Q: How does a nanobody grip a surface where acidic side chains, which need polar partners, lie among greasy ones that favor burial? The target is a cyclic-phosphate processing Receiver domain-containing protein.

Target sequence: MKKLIVWLDDLRDPSNYGLPDAVWLKNSSEFMDFINDKGKLYRRVSEWHMDNDLGEVFEGYDCLSMLEEKFVFGKPPVVDNVKIFVHTSNPSAARKFMLAADSFKKFGIEIKQNIY

Starting nanobody: EVQLVESGGGLVQPGGSLRLSCAASGFTFSNYHMSWVRQAPGKGLEWIGRIYLMGSTLYNPSLKSLVTISRDNSKNTLYLQMNSLRAEDTATYYCAKDEYAFLGLPSGLDGLDYWGQGTTVTVSS

A model of the two together, with the target as the first chain:
């Protein structure tokens, strides 16, 4: 099964960060469409790269909450060793993401800070 | 400023039904999970349930058969539908903004950072 990489960032192109084949989602609407895809593509994602500031009212943290909701009330990942990489340098935003770590660990998902 | 205003309370007979509303302002309602909590006279706080950003609900198991939580993001309004009411359901009912609601953490009352003033429901003959 081919694993997917998701890159949620409104400005930074994943091809400039060594991830040219990543699914580039530029806003919360695109993120929501992706996790609600009928083929359940979210279950094949091995890496979630998430910035918090998306240039809109919804932030990356809100997208993380939507993803958790999807895993709890929908279906868990079908791939092993799923990681979430938090790209924000904002300490408050990064702390919010890391507070979710114990929740996502129950689904085999590790949250890491990775500032570019 | 964050404001939550509950309404719809009143006197209802046993076996009756009631729908409570919570009007929200001062924050982006659609960005937050929301909870209902109640407090019977002389008792502690009892978490009723939570509705998440995409509409999923989680209920206190002891109340699950009695309640339904819904939201209308276009109206910034949270709802609590209660059915088959009993005298023990007499309480003040509060809505709360639920900032810290990850499903894998201890939940219920934790993370409820702003509360309304409540609306009183009295179940009596």
């Amino acid at each position: 099964m081919k694993k997917l990489i998701v890159w949620l960032d409104d400005l930074r192109d994943p091809s400039n960060y060594g991830l040219p084949d990543a699914v580039w989602l530029k806003n919360s609407s695109e993120f929501m469409d992706f996790i609600n895809d009928k083929g359940k593509l979210y279950r094949r994602v091995s890496e979630w790269h998430m910035d918090n500031d998306l240039g809109e009212v919804f932030e990356g943290y809100d997208c993380l909450s939507m993803l958790e909701e999807k895993f709890v009330f929908g279906k868990p990942p079908v791939v092993d060793n799923v990681k979430i990489f938090v790209h924000t340098s904002n300490p408050s935003a990064a702390r919010k993401f890391m507070l979710a770590a114990d929740s996502f660990k129950k689904f085999g998902i590790e949250i890491k800070q990775n500032i570019y | 400023e964050v404001q939550l205003v509950e309404s719809g309370g009143g006197l209802v007979q046993p076996g009756g039904s009631l729908r409570l509303s919570c009007a929200a302002s001062g924050f982006t309602f659609s960005n937050y999970h929301m909870s209902w909590v109640r407090q019977a006279p002389g008792k502690g706080l009892e978490w009723i349930g939570r509705i998440y950003l995409m509409g999923s609900t989680l209920y206190n198991p002891s109340l699950k058969s009695l309640v339904t939580i819904s939201r209308d993001n276009s109206k910034n309004t949270l709802y609590l539908q209660m059915n088959s009411l009993r005298a023990e359901d007499t309480a003040t009912y509060y809505c709360a903004k639920d900032e810290y609601a990850f499903l894998g953490l201890p939940s219920g009352l934790d993370g409820l950072d702003y509360w309304g003033q409540g609306t009183t429901v009295t179940v009596s003959s």

A: It has to cover the nonpolar patches without stranding the charges. Every structure and outcome here is a model's prediction rather than a measurement. Numbering runs sequentially along each chain, not by an antibody scheme.

Q: What consequence do the binder replacements N31S and A101P have for binding?

A: In CDR1, Asn31 hydrogen-bonds to the backbone of target Val57 and rests on target Phe58. In CDR3, Ala101 grazes target Glu68. Predicted binding becomes stronger, and this is now the working design. Ser31 keeps only the Phe58 contact, Pro101 meets target Tyr61 and makes a backbone hydrogen bond to target Ser65, and binder Phe102 also reaches that serine. Proline may steady the loop, though neither replacement is tested alone.

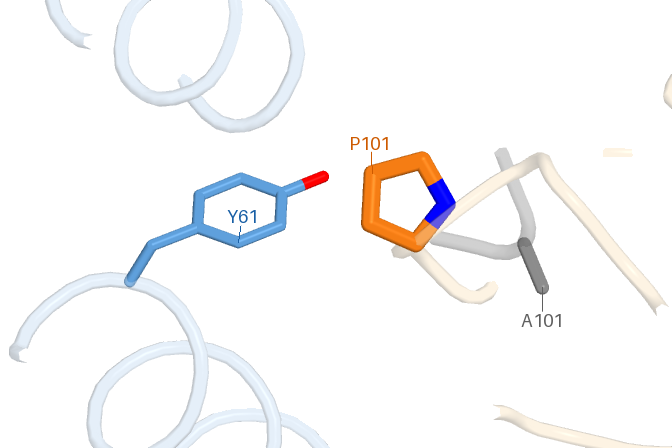
A101P beside target Tyr61, with the old side chain gray, the new one orange and the target's residues blue. Each close-up shows one of several predicted models, with close polar atoms joined by dashes; a bond that most other predictions lack is treated as absent in the text.

Q: Are T28R and L53S worth making?

A: Thr28 in CDR1 touches target Val57, while Leu53 in CDR2 lies against target Met66 and bonds through its backbone to target Glu69. Probably not: binding is predicted to fall sharply, and no reliable pose emerges. Lost nonpolar contact or arginine's bulk could be responsible.

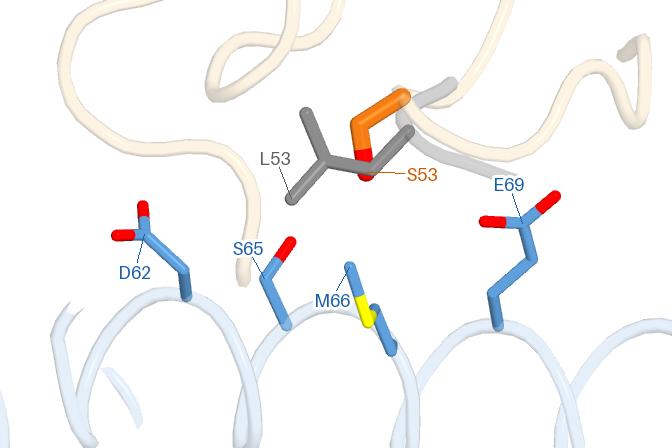
L53S with target Asp62, Ser65, Met66 and Glu69.

Q: Do S31V and S56K improve or worsen binding?

A: Ser31 touches target Phe58. Ser56 in CDR2 sits against target Glu69 and Phe73, bonding to the glutamate through both backbone and hydroxyl. The pair worsens predicted binding. Val31 keeps its contact, but Lys56 loses the side-chain bond. Binder Pro101 loses its bond to target Ser65 and binder Leu103 its packing against target Glu68, while binder Tyr100 gains target Leu99. An opposite charge may be a poor substitute for a well-placed hydroxyl.

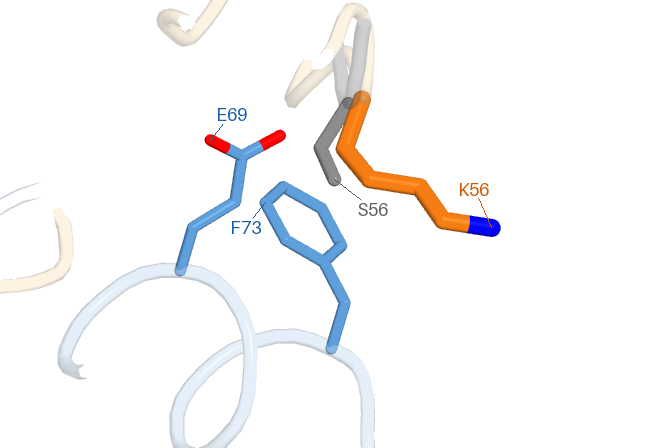
S56K with target Glu69 and Phe73.

Q: Does the nanobody bind better with S30N and S56R?

A: Ser30 in CDR1 only brushes target Phe58, whereas Ser56 bonds to target Glu69. No, it is predicted to bind far worse, with no dependable pose. Losing the Ser56 hydroxyl again seems the likelier cause.

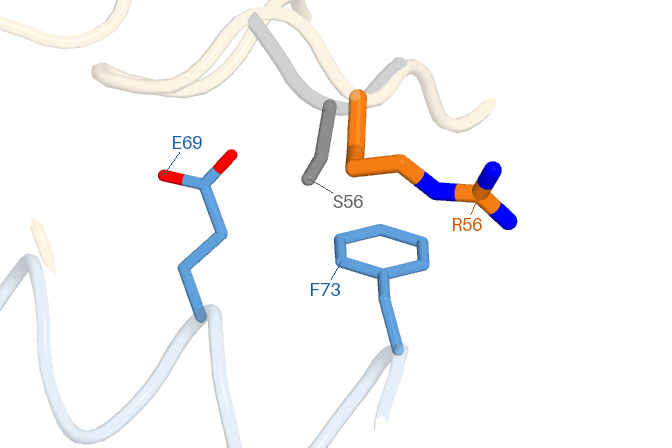
S56R with target Glu69 and Phe73.

Q: Does a design with M54L and E99K retain, exceed or fall short of the working design's binding?

A: Met54 in CDR2 contacts target Ile35, Met66 and Glu69, and Glu99 in CDR3 has no steady partner. It exceeds it in the predictions, so both replacements carry forward. Leu54 trades target Ile35 for target Lys70 and keeps the backbone bond to Glu69, while Lys99 also lacks a steady contact. Leucine may fit more snugly, or the charge reversal may suit this acidic surface from a distance.

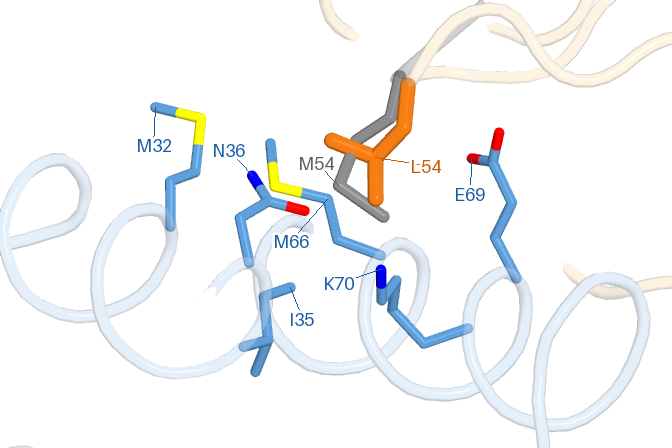
M54L with target Met32, Ile35, Asn36, Met66, Glu69 and Lys70.

Q: How does Y52S affect recognition of the target?

A: Tyr52 in CDR2 lies across target Glu69 and Phe73. Modelled recognition suffers greatly. Ser52 hydrogen-bonds to that glutamate and CDR3 picks up contacts, but binder Leu53 and Gly55 lose their backbone bonds to it. The ring probably both covers the target and positions the loop.

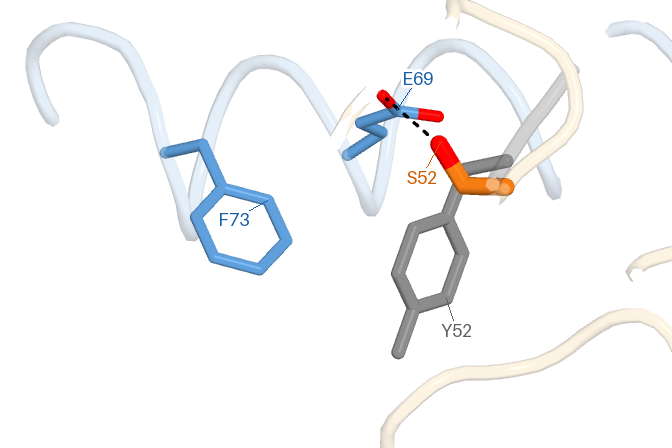
Y52S with target Glu69 and Phe73.

Q: What do S31N and L103F do to binding?

A: Ser31 now skims target Phe58 and Asp62. Leu103 in CDR3 nestles against target Glu68, Val72 and Phe73, with a backbone bond to the glutamate. Predicted binding becomes much weaker, without a trustworthy pose. Since the starting design accommodates Asn31, crowding by Phe103 is the more plausible explanation.

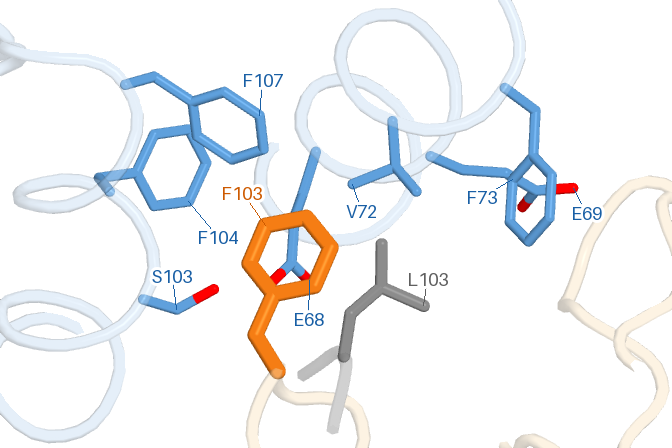
L103F laid onto the earlier design's pose, with target Glu68, Glu69, Val72, Phe73, Ser103, Phe104 and Phe107.

Q: What about S31E with L58F? Worth it?

A: Ser31 lightly touches target Phe58 and Asp62, and binder Leu58 in CDR2 leans on target Phe73. Probably not; a large drop in binding is predicted. The new phenylalanine keeps leucine's contact, and Glu31 rests on target Phe58 but brings negative charge close to target Asp62. Repulsion is a likely cause, although L58F may contribute.

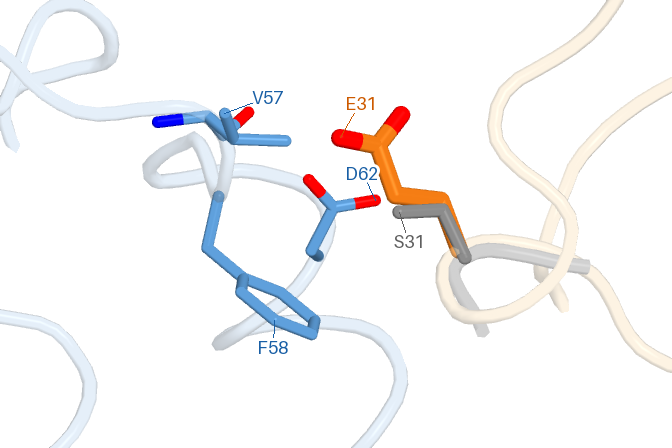
S31E with target Val57, Phe58 and Asp62.

Q: Can you tell me whether Y52R and S56V help or hurt?

A: Both old residues contact target Glu69 and Phe73, with Ser56 hydrogen-bonding to the glutamate. They hurt predicted binding badly, leaving no clear pose. Removing the ring and the serine hydroxyl together probably undoes CDR2's fit.

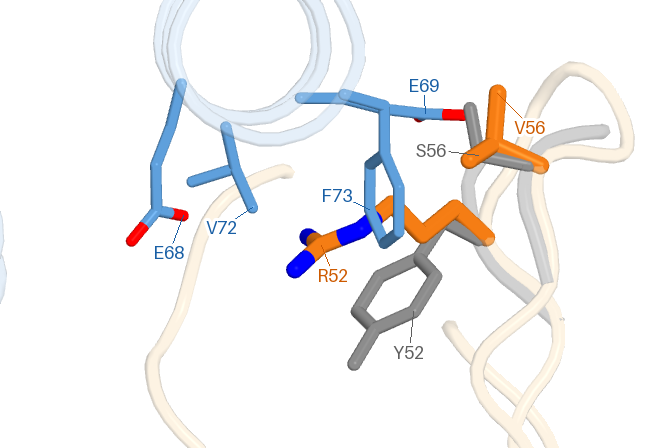
Y52R and S56V laid onto the earlier design's pose, with target Glu68, Glu69, Val72 and Phe73.

Q: Is binding better with S31H and H33Y?

A: Ser31 grazes target Phe58 and Asp62, and His33, also in CDR1, hydrogen-bonds to target Ser65. No, computed binding is far worse, and the pose is uncertain. The longer tyrosine might disrupt that bond, but there are no contacts to confirm it.

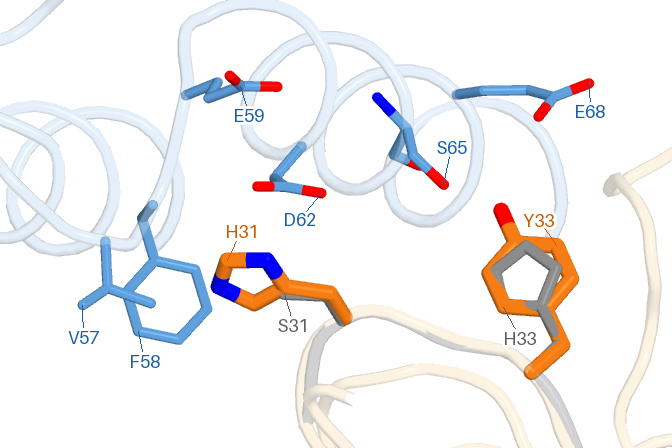
H33Y and S31H laid onto the earlier design's pose, with target Val57, Phe58, Glu59, Asp62, Ser65 and Glu68.

Q: How does a design with L54S and L103F measure up to the working design?

A: Leu54 covers target Met66, Glu69 and Lys70, and Leu103 covers target Glu68, Val72 and Phe73. Its predicted binding falls far short, with no settled pose. Serine offers little nonpolar surface and phenylalanine may again be too bulky, but the effects cannot be separated.

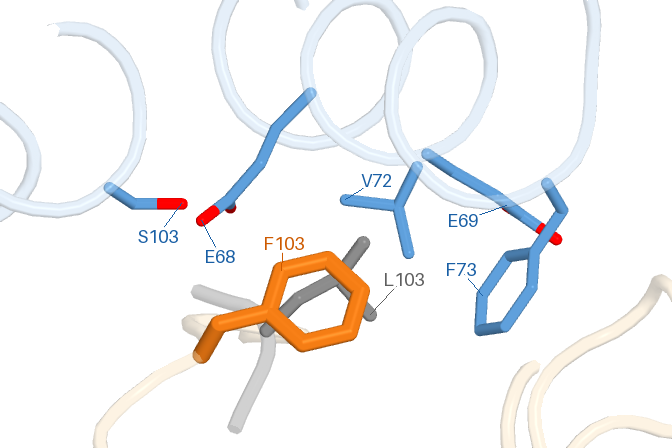
L103F with target Glu68, Glu69, Val72, Phe73 and Ser103.

Q: What is the effect of S31K on recognition?

A: Ser31 still makes only glancing contact with target Phe58 and Asp62. Predicted recognition improves, and Lys31 joins the working design. It forms a salt bridge with target Asp62, lies along target Val57 and Phe58, and bonds to the valine's backbone. A long nonpolar stem with a positive tip seems to suit this spot. The gain comes even though binder Leu103 loses its bond to target Glu68 and its contacts with target Val72 and Phe73.

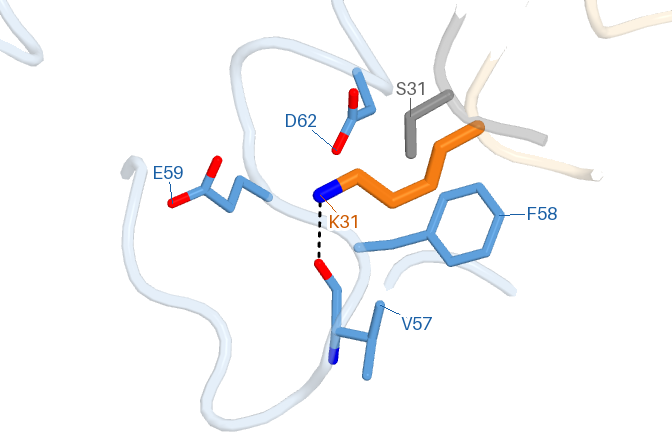
S31K with target Val57, Phe58, Glu59 and Asp62.

Q: What consequence does Y52N have?

A: Tyr52 rests on target Glu69 and Phe73. Binding is expected to become much weaker, and no convincing pose appears. Like serine, asparagine is probably too small and polar to stand in for the ring.

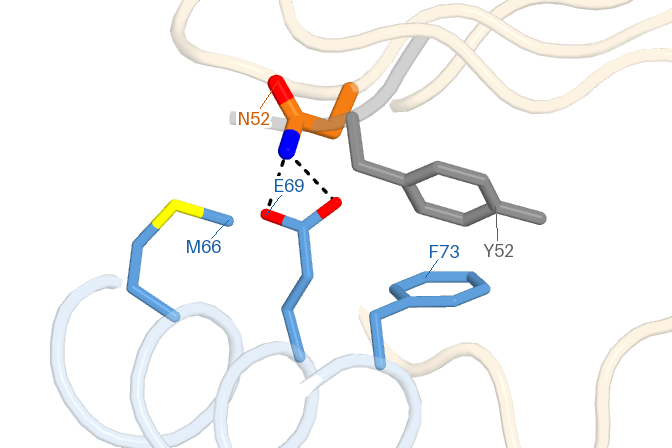
Y52N with target Met66, Glu69 and Phe73.

Q: Is Y52F worth it?

A: This removes just the hydroxyl from the ring lying on target Glu69 and Phe73. Not for binding; little change is expected, so the working design keeps Tyr52. Phe52 makes the same contacts, suggesting that the ring is what matters.

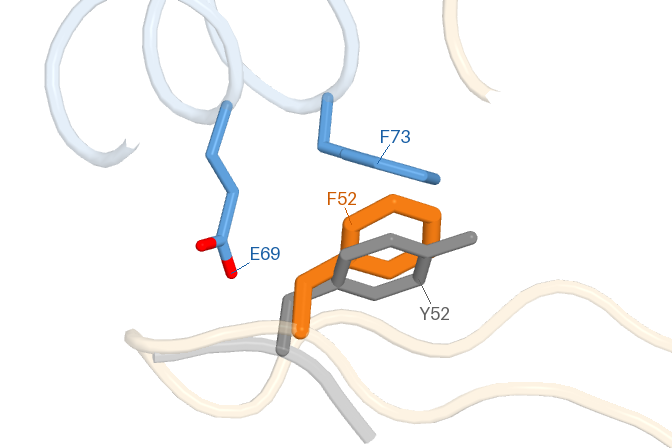
Y52F with target Glu69 and Phe73.

Q: Do K31Y and L54Y improve or worsen binding?

A: Lys31 pairs with target Asp62 and touches target Val57 and Phe58, while Leu54 sits against target Met66, Glu69 and Lys70. They worsen predicted binding greatly, and no reliable pose remains. Tyrosine cannot form the salt bridge at 31 and may be too large at 54.

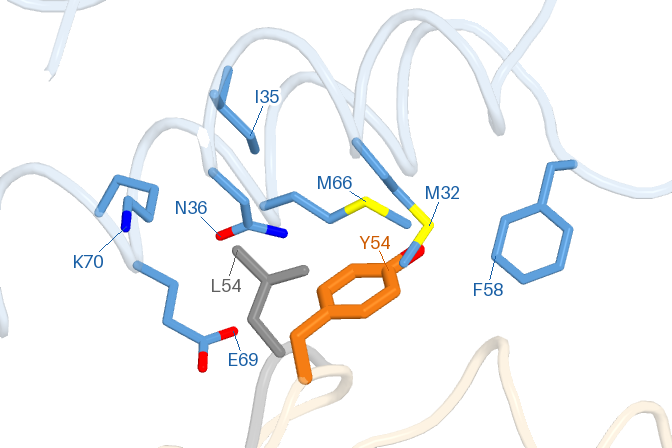
L54Y laid onto the earlier design's pose, with target Met32, Ile35, Asn36, Phe58, Met66, Glu69 and Lys70.

Q: Which design comes out best overall?

A: The one carrying N31K, M54L, E99K and A101P relative to the start. It is predicted to bind far better than the starting nanobody, with a confidently modelled interface.

Its sequence: EVQLVESGGGLVQPGGSLRLSCAASGFTFSKYHMSWVRQAPGKGLEWIGRIYLLGSTLYNPSLKSLVTISRDNSKNTLYLQMNSLRAEDTATYYCAKDKYPFLGLPSGLDGLDYWGQGTTVTVSS

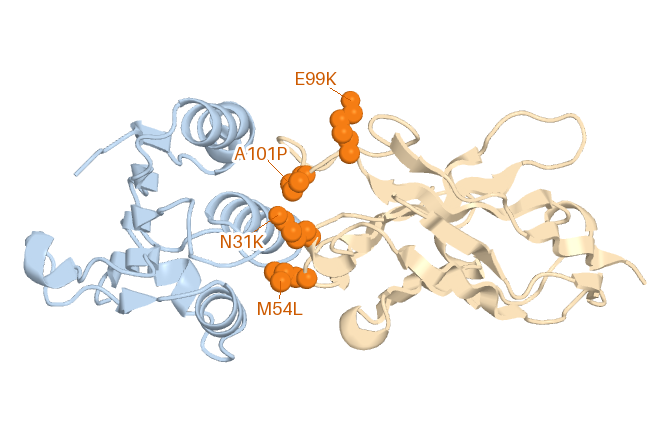
The whole final complex, with the target pale blue, the binder pale orange and the side chains that differ from the start as orange spheres.

Q: What does this target want from a binder?

A: The predictions favor a CDR2 that surrounds target Glu69 with backbone hydrogen bonds from positions 53 to 56. They favor an aromatic ring at 52 against target Phe73, and lysine at 31 beside target Asp62. On the less certain evidence of paired replacements, they also favor serine at 56, leucines at 53 and 54 over target Met66, histidine at 33, lysine at 99, proline at 101 against target Tyr61, and leucine at 103.

Small polar residues at 52 are the clearest thing to avoid. The paired designs also argue against negative charge at 31, long basic side chains at 56, serine at 53 or 54, and bulky rings at 54 or 103.